# Mutating a nanobody against a cyclic nucleotide-binding domain-containing protein

The target was a cyclic nucleotide-binding domain-containing protein, and the binder was a 113-residue nanobody.

Target sequence: MKLVDFMPNDVKKKLQHNTFSPGEIILYAETENDYVHFLIDGMAEAYIPNSQGGFSTVHIYKPGSFFGEAEQFYSGRKPVEISAMTPCIVDKLHRNDFFDWMKKDFEVTKLIIKEIVHKLILNSEYIEEISQLTVKERFLRCIATHYQLNNIKSLTKEEVAKETKSPVRSINRAIAACTKEGILCYKNRQIHILDKEKLQTYLR

Starting nanobody: QVQLVESGGGLVQPGRSLRLSCAASGYTISGSYSAWYRQAPGKQRELVASISSFDITYYADSVKGRFTISRDNGKNTVYLQMNSLKPEDTAVYYCNVGYKRYWGQGTQVTVSS

Computed backbone of the complex, before any changes:
Amino acid sequence: MKLVDFMPNDVKKKLQHNTFSPGEIILYAETENDYVHFLIDGMAEAYIPNSQGGFSTVHIYKPGSFFGEAEQFYSGRKPVEISAMTPCIVDKLHRNDFFDWMKKDFEVTKLIIKEIVHKLILNSEYIEEISQLTVKERFLRCIATHYQLNNIKSLTKEEVAKETKSPVRSINRAIAACTKEGILCYKNRQIHILDKEKLQTYLR
Amino acid sequence: QVQLVESGGGLVQPGRSLRLSCAASGYTISGSYSAWYRQAPGKQRELVASISSFDITYYADSVKGRFTISRDNGKNTVYLQMNSLKPEDTAVYYCNVGYKRYWGQGTQVTVSS
């Protein structure tokens, strides 16, 4: 059950109904937003610019999700850009009515907090994945160097972790990613190279 | 600076196929929303097909089952495969990336006997 399922009729009467075609912007980045948006149907994406000229996904919203709430709690905060991935039906509620609803129903307030905490957990997991990509590059350079020196057979995970200044759990994740890509595998406590040419591209 | 270059348009008989391509520079297609729009003379530009950052596709009812949007991240290119073309598909087709932020110049598709 989603937050919109608990909305009483007096709150529903205050909703403004909107529809969006795929590709339309629902919330513009860096603009004033006085509304909390409830996704009734369709899918929407929150995203930010990245350093490679594209965009990085912050969150994917499904029916029953809400967004635009952060700037209602935090003075001066502006939304990230959110756009329709599919045809969307979005109902919006003015911040005053949203806060009034929260004041009147603490169980609803707990559900809203739970959703905000869930979004925080997802963002934390994403940050960890990004840091692992950096570790993966250092790992591959380390492996390529030891392969070129013909001493890969004696190389332990612990030595790789120390050399790359990364925890062993991060090295385990790098091994898994590189195995999925077909570059190497780990068997019988040894690293085995599967794609010598691709590995050697990481030498400097 | 973002540049989008469409190609693959032309004159074709009804029932035939065309494949439109949109090569991007200065913008990464991988993990990004991309779309094809079209505009017939005297009409407003309409969404034809879109593909999300997670490969979720959407098609206008008028093209479902006939058109396929895809992308090749290695070539930084978005495609529109248009099969079973009809005269009503005649339009200028525009590549769009970044949720209405970047547009190509358009490529003409004309379907006539």
């Amino acid at each position: 059950m989603k937050l919109v399922d608990f909305m009483p009729n007096d709150v529903k009467k205050k909703l403004q109904h909107n529809t969006f075609s795929p590709g339309e912007i629902i919330l513009y980045a860096e603009t004033e937003n006085d509304y909390v948006h409830f996704l009734i149907d369709g899918m929407a994406e929150a995203y930010i610019p990245n350093s490679q000229g594209g965009f990085s996904t912050v969150h994917i919203y499904k029916p029953g999700s809400f967004f635009g709430e952060a700037e209602q709690f935090y003075s001066g905060r502006k939304p990230v850009e959110i756009s329709a991935m599919t045809p969307c039906i979005v109902d919006k509620l003015h911040r005053n009515d949203f806060f009034d609803w929260m004041k009147k129903d603490f169980e609803v307030t707990k559900l809203i907090i739970k959703e905000i905490v869930h979004k925080l957990i997802l963002n934390s997991e994403y940050i960890e994945e990004i840091s692992q990509l950096t570790v993966k590059e250092r790992f591959l350079r380390c492996i390529a160097t030891h392969y070129q020196l013909n001493n890969i057979k004696s190389l332990t995970k612990e030595e790789v972790a120390k050399e790359t200044k990364s925890p062993v759990r991060s090295i385990n994740r790098a091994i898994a990613a590189c195995t999925k890509e077909g570059i190497l595998c780990y068997k019988n406590r040894q690293i085995h190279i599967l794609d010598k040419e691709k590995l050697q591209t990481y030498l400097r | 600076q973002v540049q989008l270059v469409e190609s693959g348009g032309g004159l074709v008989q009804p029932g035939r196929s065309l494949r439109l391509s949109c090569a991007a520079s200065g913008y990464t297609i991988s993990g990004s929303y991309s779309a094809w729009y079209r505009q017939a003379p005297g009409k407003q530009r309409e969404l034809v097909a879109s593909i999300s950052s997670f490969d979720i596709t959407y098609y206008a009812d008028s093209v479902k089952g006939r058109f396929t949007i895809s992308r090749d991240n290695g070539k930084n290119t978005v495609y529109l495969q248009m099969n079973s073309l009809k005269p009503e598909d005649t339009a200028v087709y525009y590549c769009n990336v970044g949720y209405k932020r970047y547009w190509g110049q358009g490529t003409q598709v004309t379907v006539s006997s």

Both chains are numbered sequentially, without an antibody numbering scheme. The site on the target combined strand residues, including Glu45, Tyr47, Gly54, Phe55, Ile60 and Ser83, with loop residues, including Pro22, Gly23, Gln52, Gly53, Glu81 and Met85. The nanobody faced it mainly through its binding loops, CDR1, CDR2 and CDR3. All structures and binding effects described here were computed, not measured in a laboratory.

1. Introducing S52A+Y99R into the binder greatly increased its predicted affinity. In CDR3, Tyr99 had hydrogen-bonded to target Glu45. Arg99 formed a salt bridge there instead, hydrogen-bonded to target Ser83 and still lay against target Tyr47. In CDR2, Ala52 rested on target Met85 as serine had. Charge pairing plausibly helped, although neither mutation was tested alone. This variant became the running best.

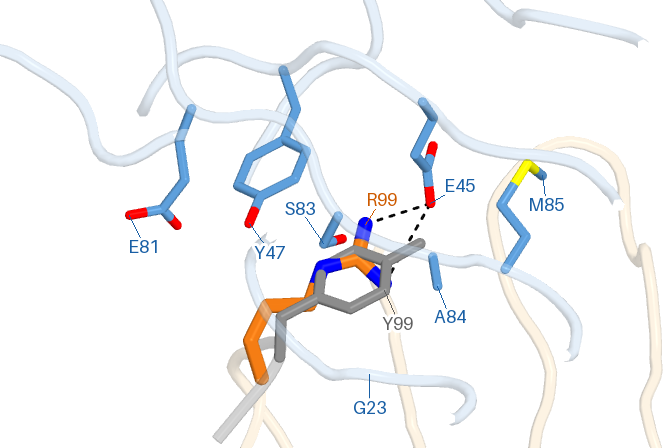
Y99R near target Glu45, Tyr47 and Ser83, with the old side chain gray, the new one orange and target residues blue. These views use one predicted model apiece and draw its polar contacts as dashes; the text goes by what most predictions agree on, which may be fewer bonds.

2. In this binder, T28N+S32K+Y33E+S53V was predicted to reduce binding sharply. In CDR1, Thr28 and Ser32 had hydrogen-bonded to the target backbone at Gln52 and Phe55, and Tyr33 had touched target Gly23. In CDR2, Ser53 had made hydrogen bonds to target Glu45 and Thr57 that a valine side chain cannot form. The variant could not be placed reliably, so the cause remained unresolved.

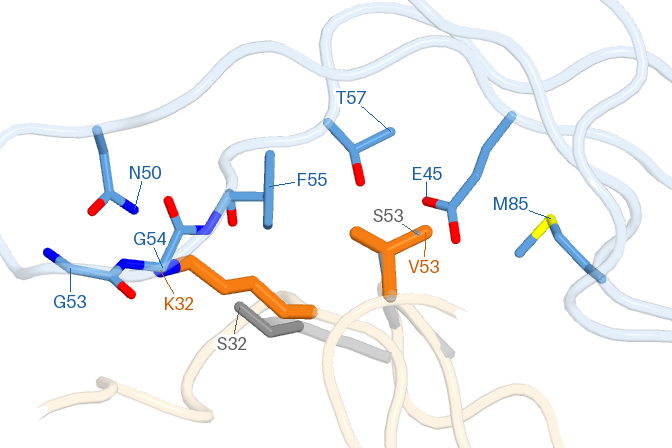
S53V and S32K laid onto the earlier design's pose, near target Glu45, Phe55 and Thr57.

3. With the running best as the baseline, Y33F raised predicted affinity. Tyr33 had contacted target Gly23, whereas Phe33 lay against both Pro22 and Gly23. Removing the hydroxyl probably suited the ring to this largely nonpolar patch. The mutation was carried forward.

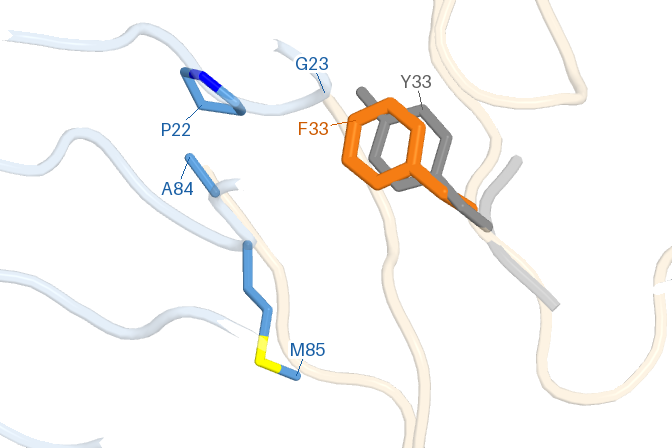
Y33F beside target Pro22 and Gly23.

4. Introducing T28R+F33P greatly decreased computed affinity, and no dependable complex emerged. The mutations replaced the threonine bonded to the backbone of target Gln52 and the ring covering target Pro22 and Gly23. Either loss could have mattered, and proline may also have distorted CDR1.

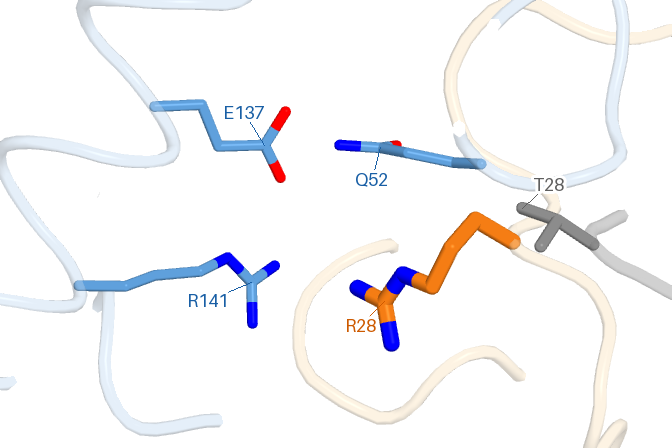
T28R with target Gln52, Glu137 and Arg141.

5. In this binder, I56L+R99I strongly reduced modelled binding. Ile56 in CDR2 had rested against target Met43 and Met85, while Arg99 had engaged target Gly23, Glu45, Tyr47 and Ser83. The new contacts were uncertain. Since isoleucine cannot form a salt bridge, R99I seemed the likelier cause, though the milder I56L was not tested separately.

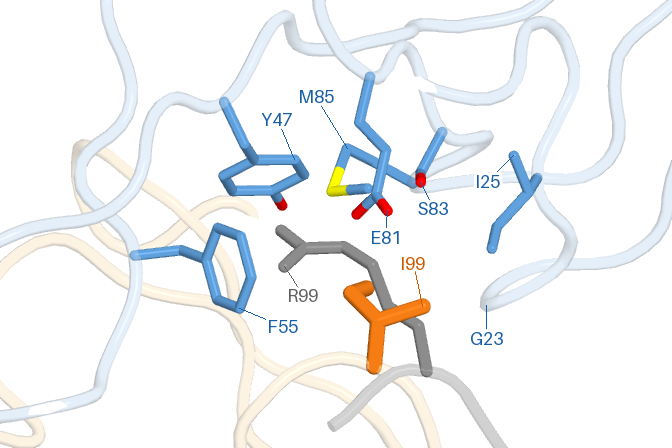
R99I among target Tyr47, Glu81 and Ser83.

6. Relative to the running best, Y27W+S32N+F54L+K100G raised predicted affinity. In CDR1, Tyr27 had only grazed the target, but the larger Trp27 spread over its Gly53, Gly54 and Phe55. Asn32 hydrogen-bonded to the backbone of target Phe55, which Ser32 had by then merely brushed. Leu54 in CDR2 preserved the contact with target Ile60, and Gly100 in CDR3 gave up only marginal contacts. Elsewhere, binder Thr28 gained a backbone hydrogen bond to target Gly53 and Arg99 a hydrogen bond to target Tyr47, while binder Ser53 lost its bond to target Thr57. A closer fit of CDR1 may explain the gain. All four mutations were kept.

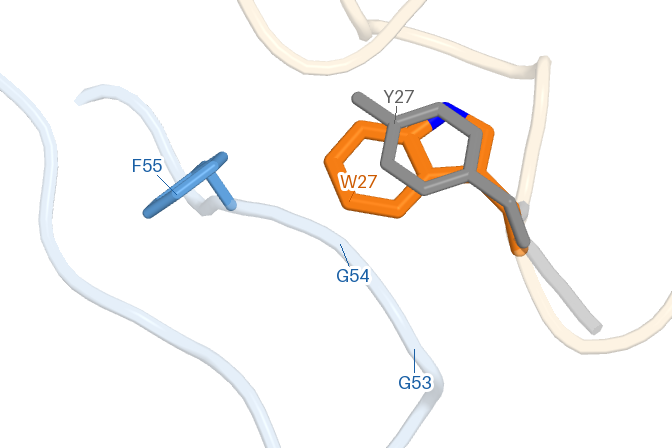
Y27W beside target Gly53, Gly54 and Phe55.

7. Introducing W27Y+N32S+A52F+D55G greatly decreased predicted affinity and left the binding geometry uncertain. The first two mutations restored CDR1 residues tolerated earlier, and binder Asp55 had made no lasting target contact. Suspicion therefore fell on the bulky Phe52, placed where alanine had met target Met85.

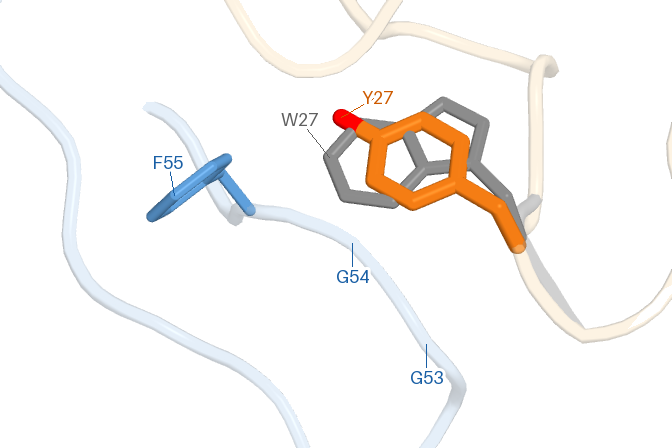
W27Y laid onto the earlier design's pose, with target Gly53, Gly54 and Phe55.

8. In this binder, N32E+A52W was expected to reduce binding severely, with no reliable pose to inspect. Unlike Asn32, a glutamate side chain could not donate a hydrogen bond to the backbone of target Phe55. Tryptophan may also have been too large for the space Ala52 occupied beside target Met85.

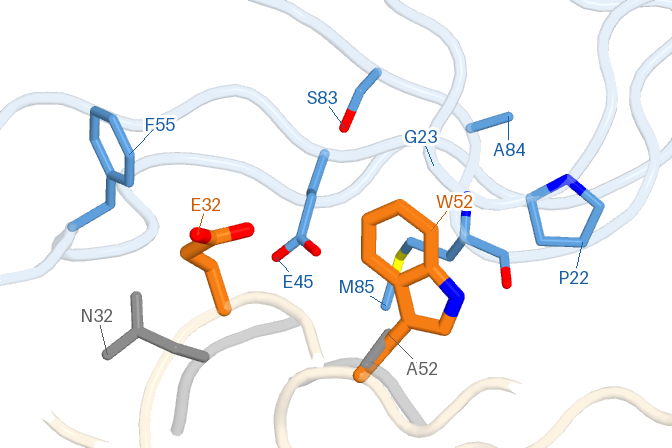
N32E+A52W laid onto the earlier design's pose, near target Glu45, Phe55 and Met85.

9. Against the running best, W27S+L54I+R99S+R101L lowered computed affinity steeply. It removed the Trp27 ring, reshaped the side chain facing target Ile60, and eliminated the arginines paired with target Glu45 and Glu81. The complex could not be modelled with confidence. Lost packing and lost charge pairing were both plausible causes.

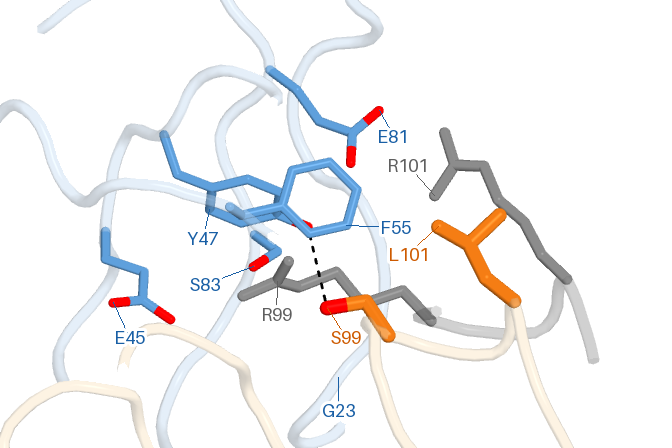
R99S and R101L with target Glu45, Tyr47, Phe55 and Glu81.

10. Introducing W27Y+F33Y decreased predicted affinity. Tyr27 still reached target Gly54 and Phe55 but no longer covered Gly53. Tyr33 retained the packing against target Pro22 and Gly23 and added a hydrogen bond to the Pro22 backbone. An extra bond need not be a net gain, because a hydroxyl must shed water to form it.

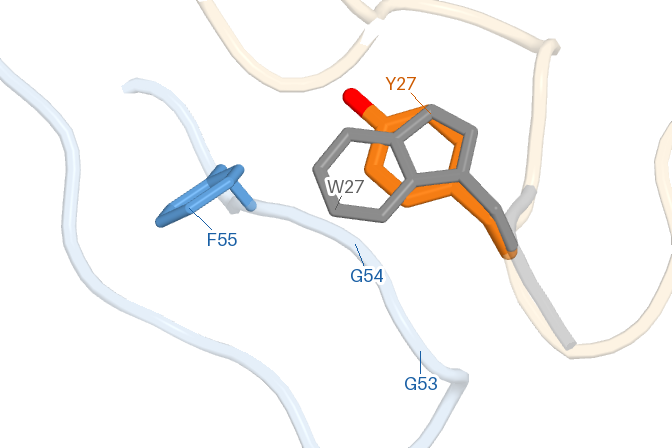
W27Y next to target Gly53, Gly54 and Phe55.

11. In this binder, L54D reduced modelled binding. Leu54 had leaned on target Ile60, whereas Asp54 only skimmed target Met43 and Met85. Binder Ile56 also lost contact with target Met85, and Arg99 with target Gly23. A short, charged side chain appeared poorly matched to this hydrophobic surface.

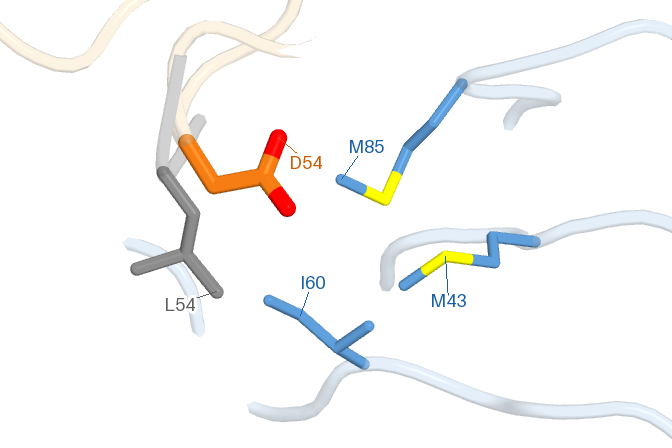
L54D with target Met43, Ile60 and Met85.

12. With the running best as the baseline, A52I greatly lowered predicted affinity. Alanine had sat against target Met85, but the isoleucine variant had no trustworthy placement. This single mutation suggested a tight size limit at position 52, consistent with the variants carrying phenylalanine or tryptophan there.

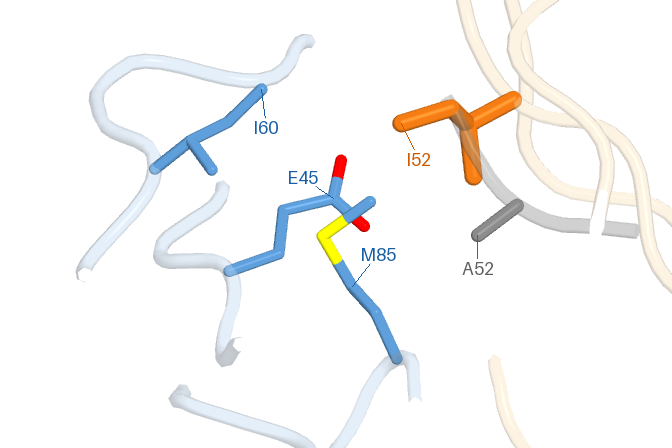
A52I near target Glu45, Ile60 and Met85.

13. Introducing S50R+Y58V into CDR2 sharply decreased computed affinity, leaving the new contacts unknown. Ser50 had lightly touched target Pro22 and Met85, and Tyr58 had lain against target Pro22 and Pro87. Aromatic rings pack well against proline, so valine may have been a poor substitute, or arginine may have crowded the interface.

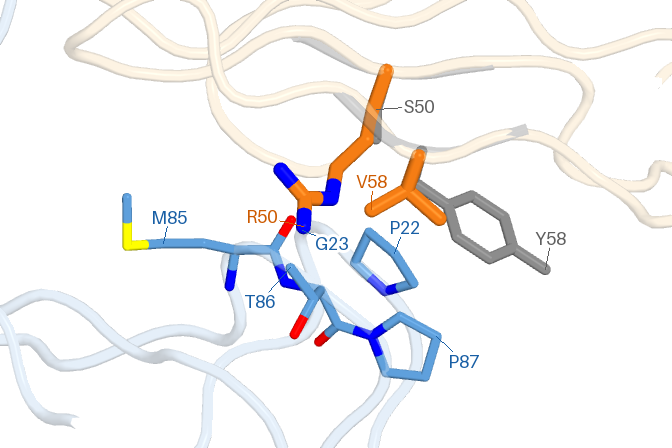
S50R+Y58V laid onto the earlier design's pose, near target Pro22, Met85 and Pro87.

14. In this binder, G26S+T28R+N32K+Y58E was predicted to reduce binding greatly. Gly26 had scarcely met the target, but Thr28 and Asn32 had bonded to its backbone and Tyr58 had covered its Pro22 and Pro87. Charged replacements probably suited these roles badly, although no convincing pose was available to separate their effects.

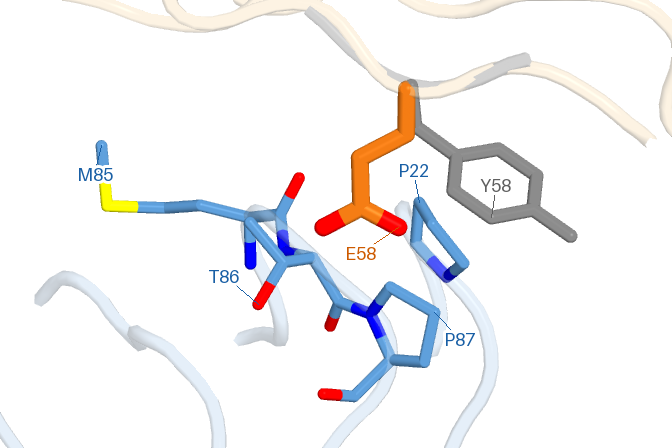
Y58E laid onto the earlier design's pose, beside target Pro22 and Pro87.

15. Compared with the running best, S53P kept predicted affinity near baseline. Pro53 exchanged the serine's hydrogen bond to target Glu45 for packing against Glu45 and Met85, while binder Ile56 lost its contact with that methionine. The gains and losses seemed to cancel, and serine was retained.

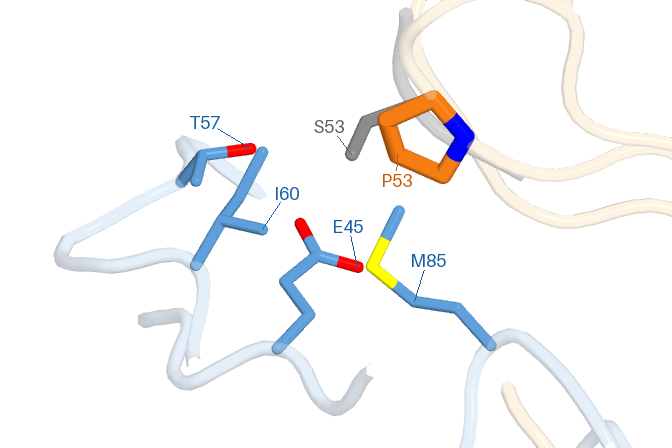
S53P with target Glu45, Thr57 and Met85.

16. Introducing W27L decreased predicted affinity. Where tryptophan had covered target Gly53 through Phe55, leucine only brushed target Gln52 and Gly53. Binder Thr28 lost its hydrogen bonds to the target backbone, and Arg99 its bond to target Tyr47. Glycines leave backbone exposed to a broad, flat ring, and such packing may have steadied these other contacts.

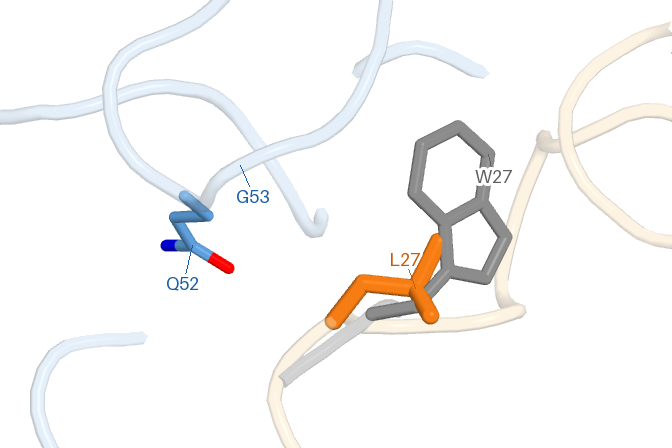
W27L near target Gln52 and Gly53, with the old binder laid onto the new pose.

The best design overall was variant 6, which carried Y27W+S32N+Y33F+S52A+F54L+Y99R+K100G relative to the start. It was predicted to bind far better than the starting nanobody, and its interface was modelled with confidence.

Final sequence: QVQLVESGGGLVQPGRSLRLSCAASGWTISGNFSAWYRQAPGKQRELVASIASLDITYYADSVKGRFTISRDNGKNTVYLQMNSLKPEDTAVYYCNVGRGRYWGQGTQVTVSS

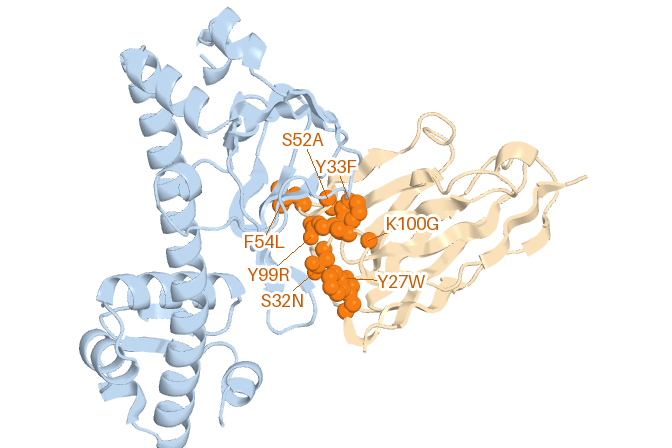
The final complex, with the target pale blue, the binder pale orange and side chains that differ from the start as orange spheres.

For this target, the predictions favored a CDR1 that followed the target backbone from Gln52 to Phe55, using tryptophan at position 27 and the neutral hydrogen-bonding residues Thr28 and Asn32. Binder Phe33 and Tyr58, with framework Leu47, covered the patch formed by target Pro22, Gly23 and Pro87. In CDR2, the favored arrangement placed a small residue at 52 and hydrophobic ones at 54 and 56 against target Met43, Ile60 and Met85, with serine or proline at 53. In CDR3, Arg99 and Arg101 complemented target Glu45 and Glu81.

Single mutations supported the conclusions at binder positions 27, 33, 52, 53 and 54, while the rest depended on modelled contacts and combined changes. The predictions disfavored bulk at 52, an acidic residue at 54 and a smaller side chain at 27. With less certainty, they also argued against removing the CDR3 arginines or placing charges at 28, 32, 33, 50 or 58.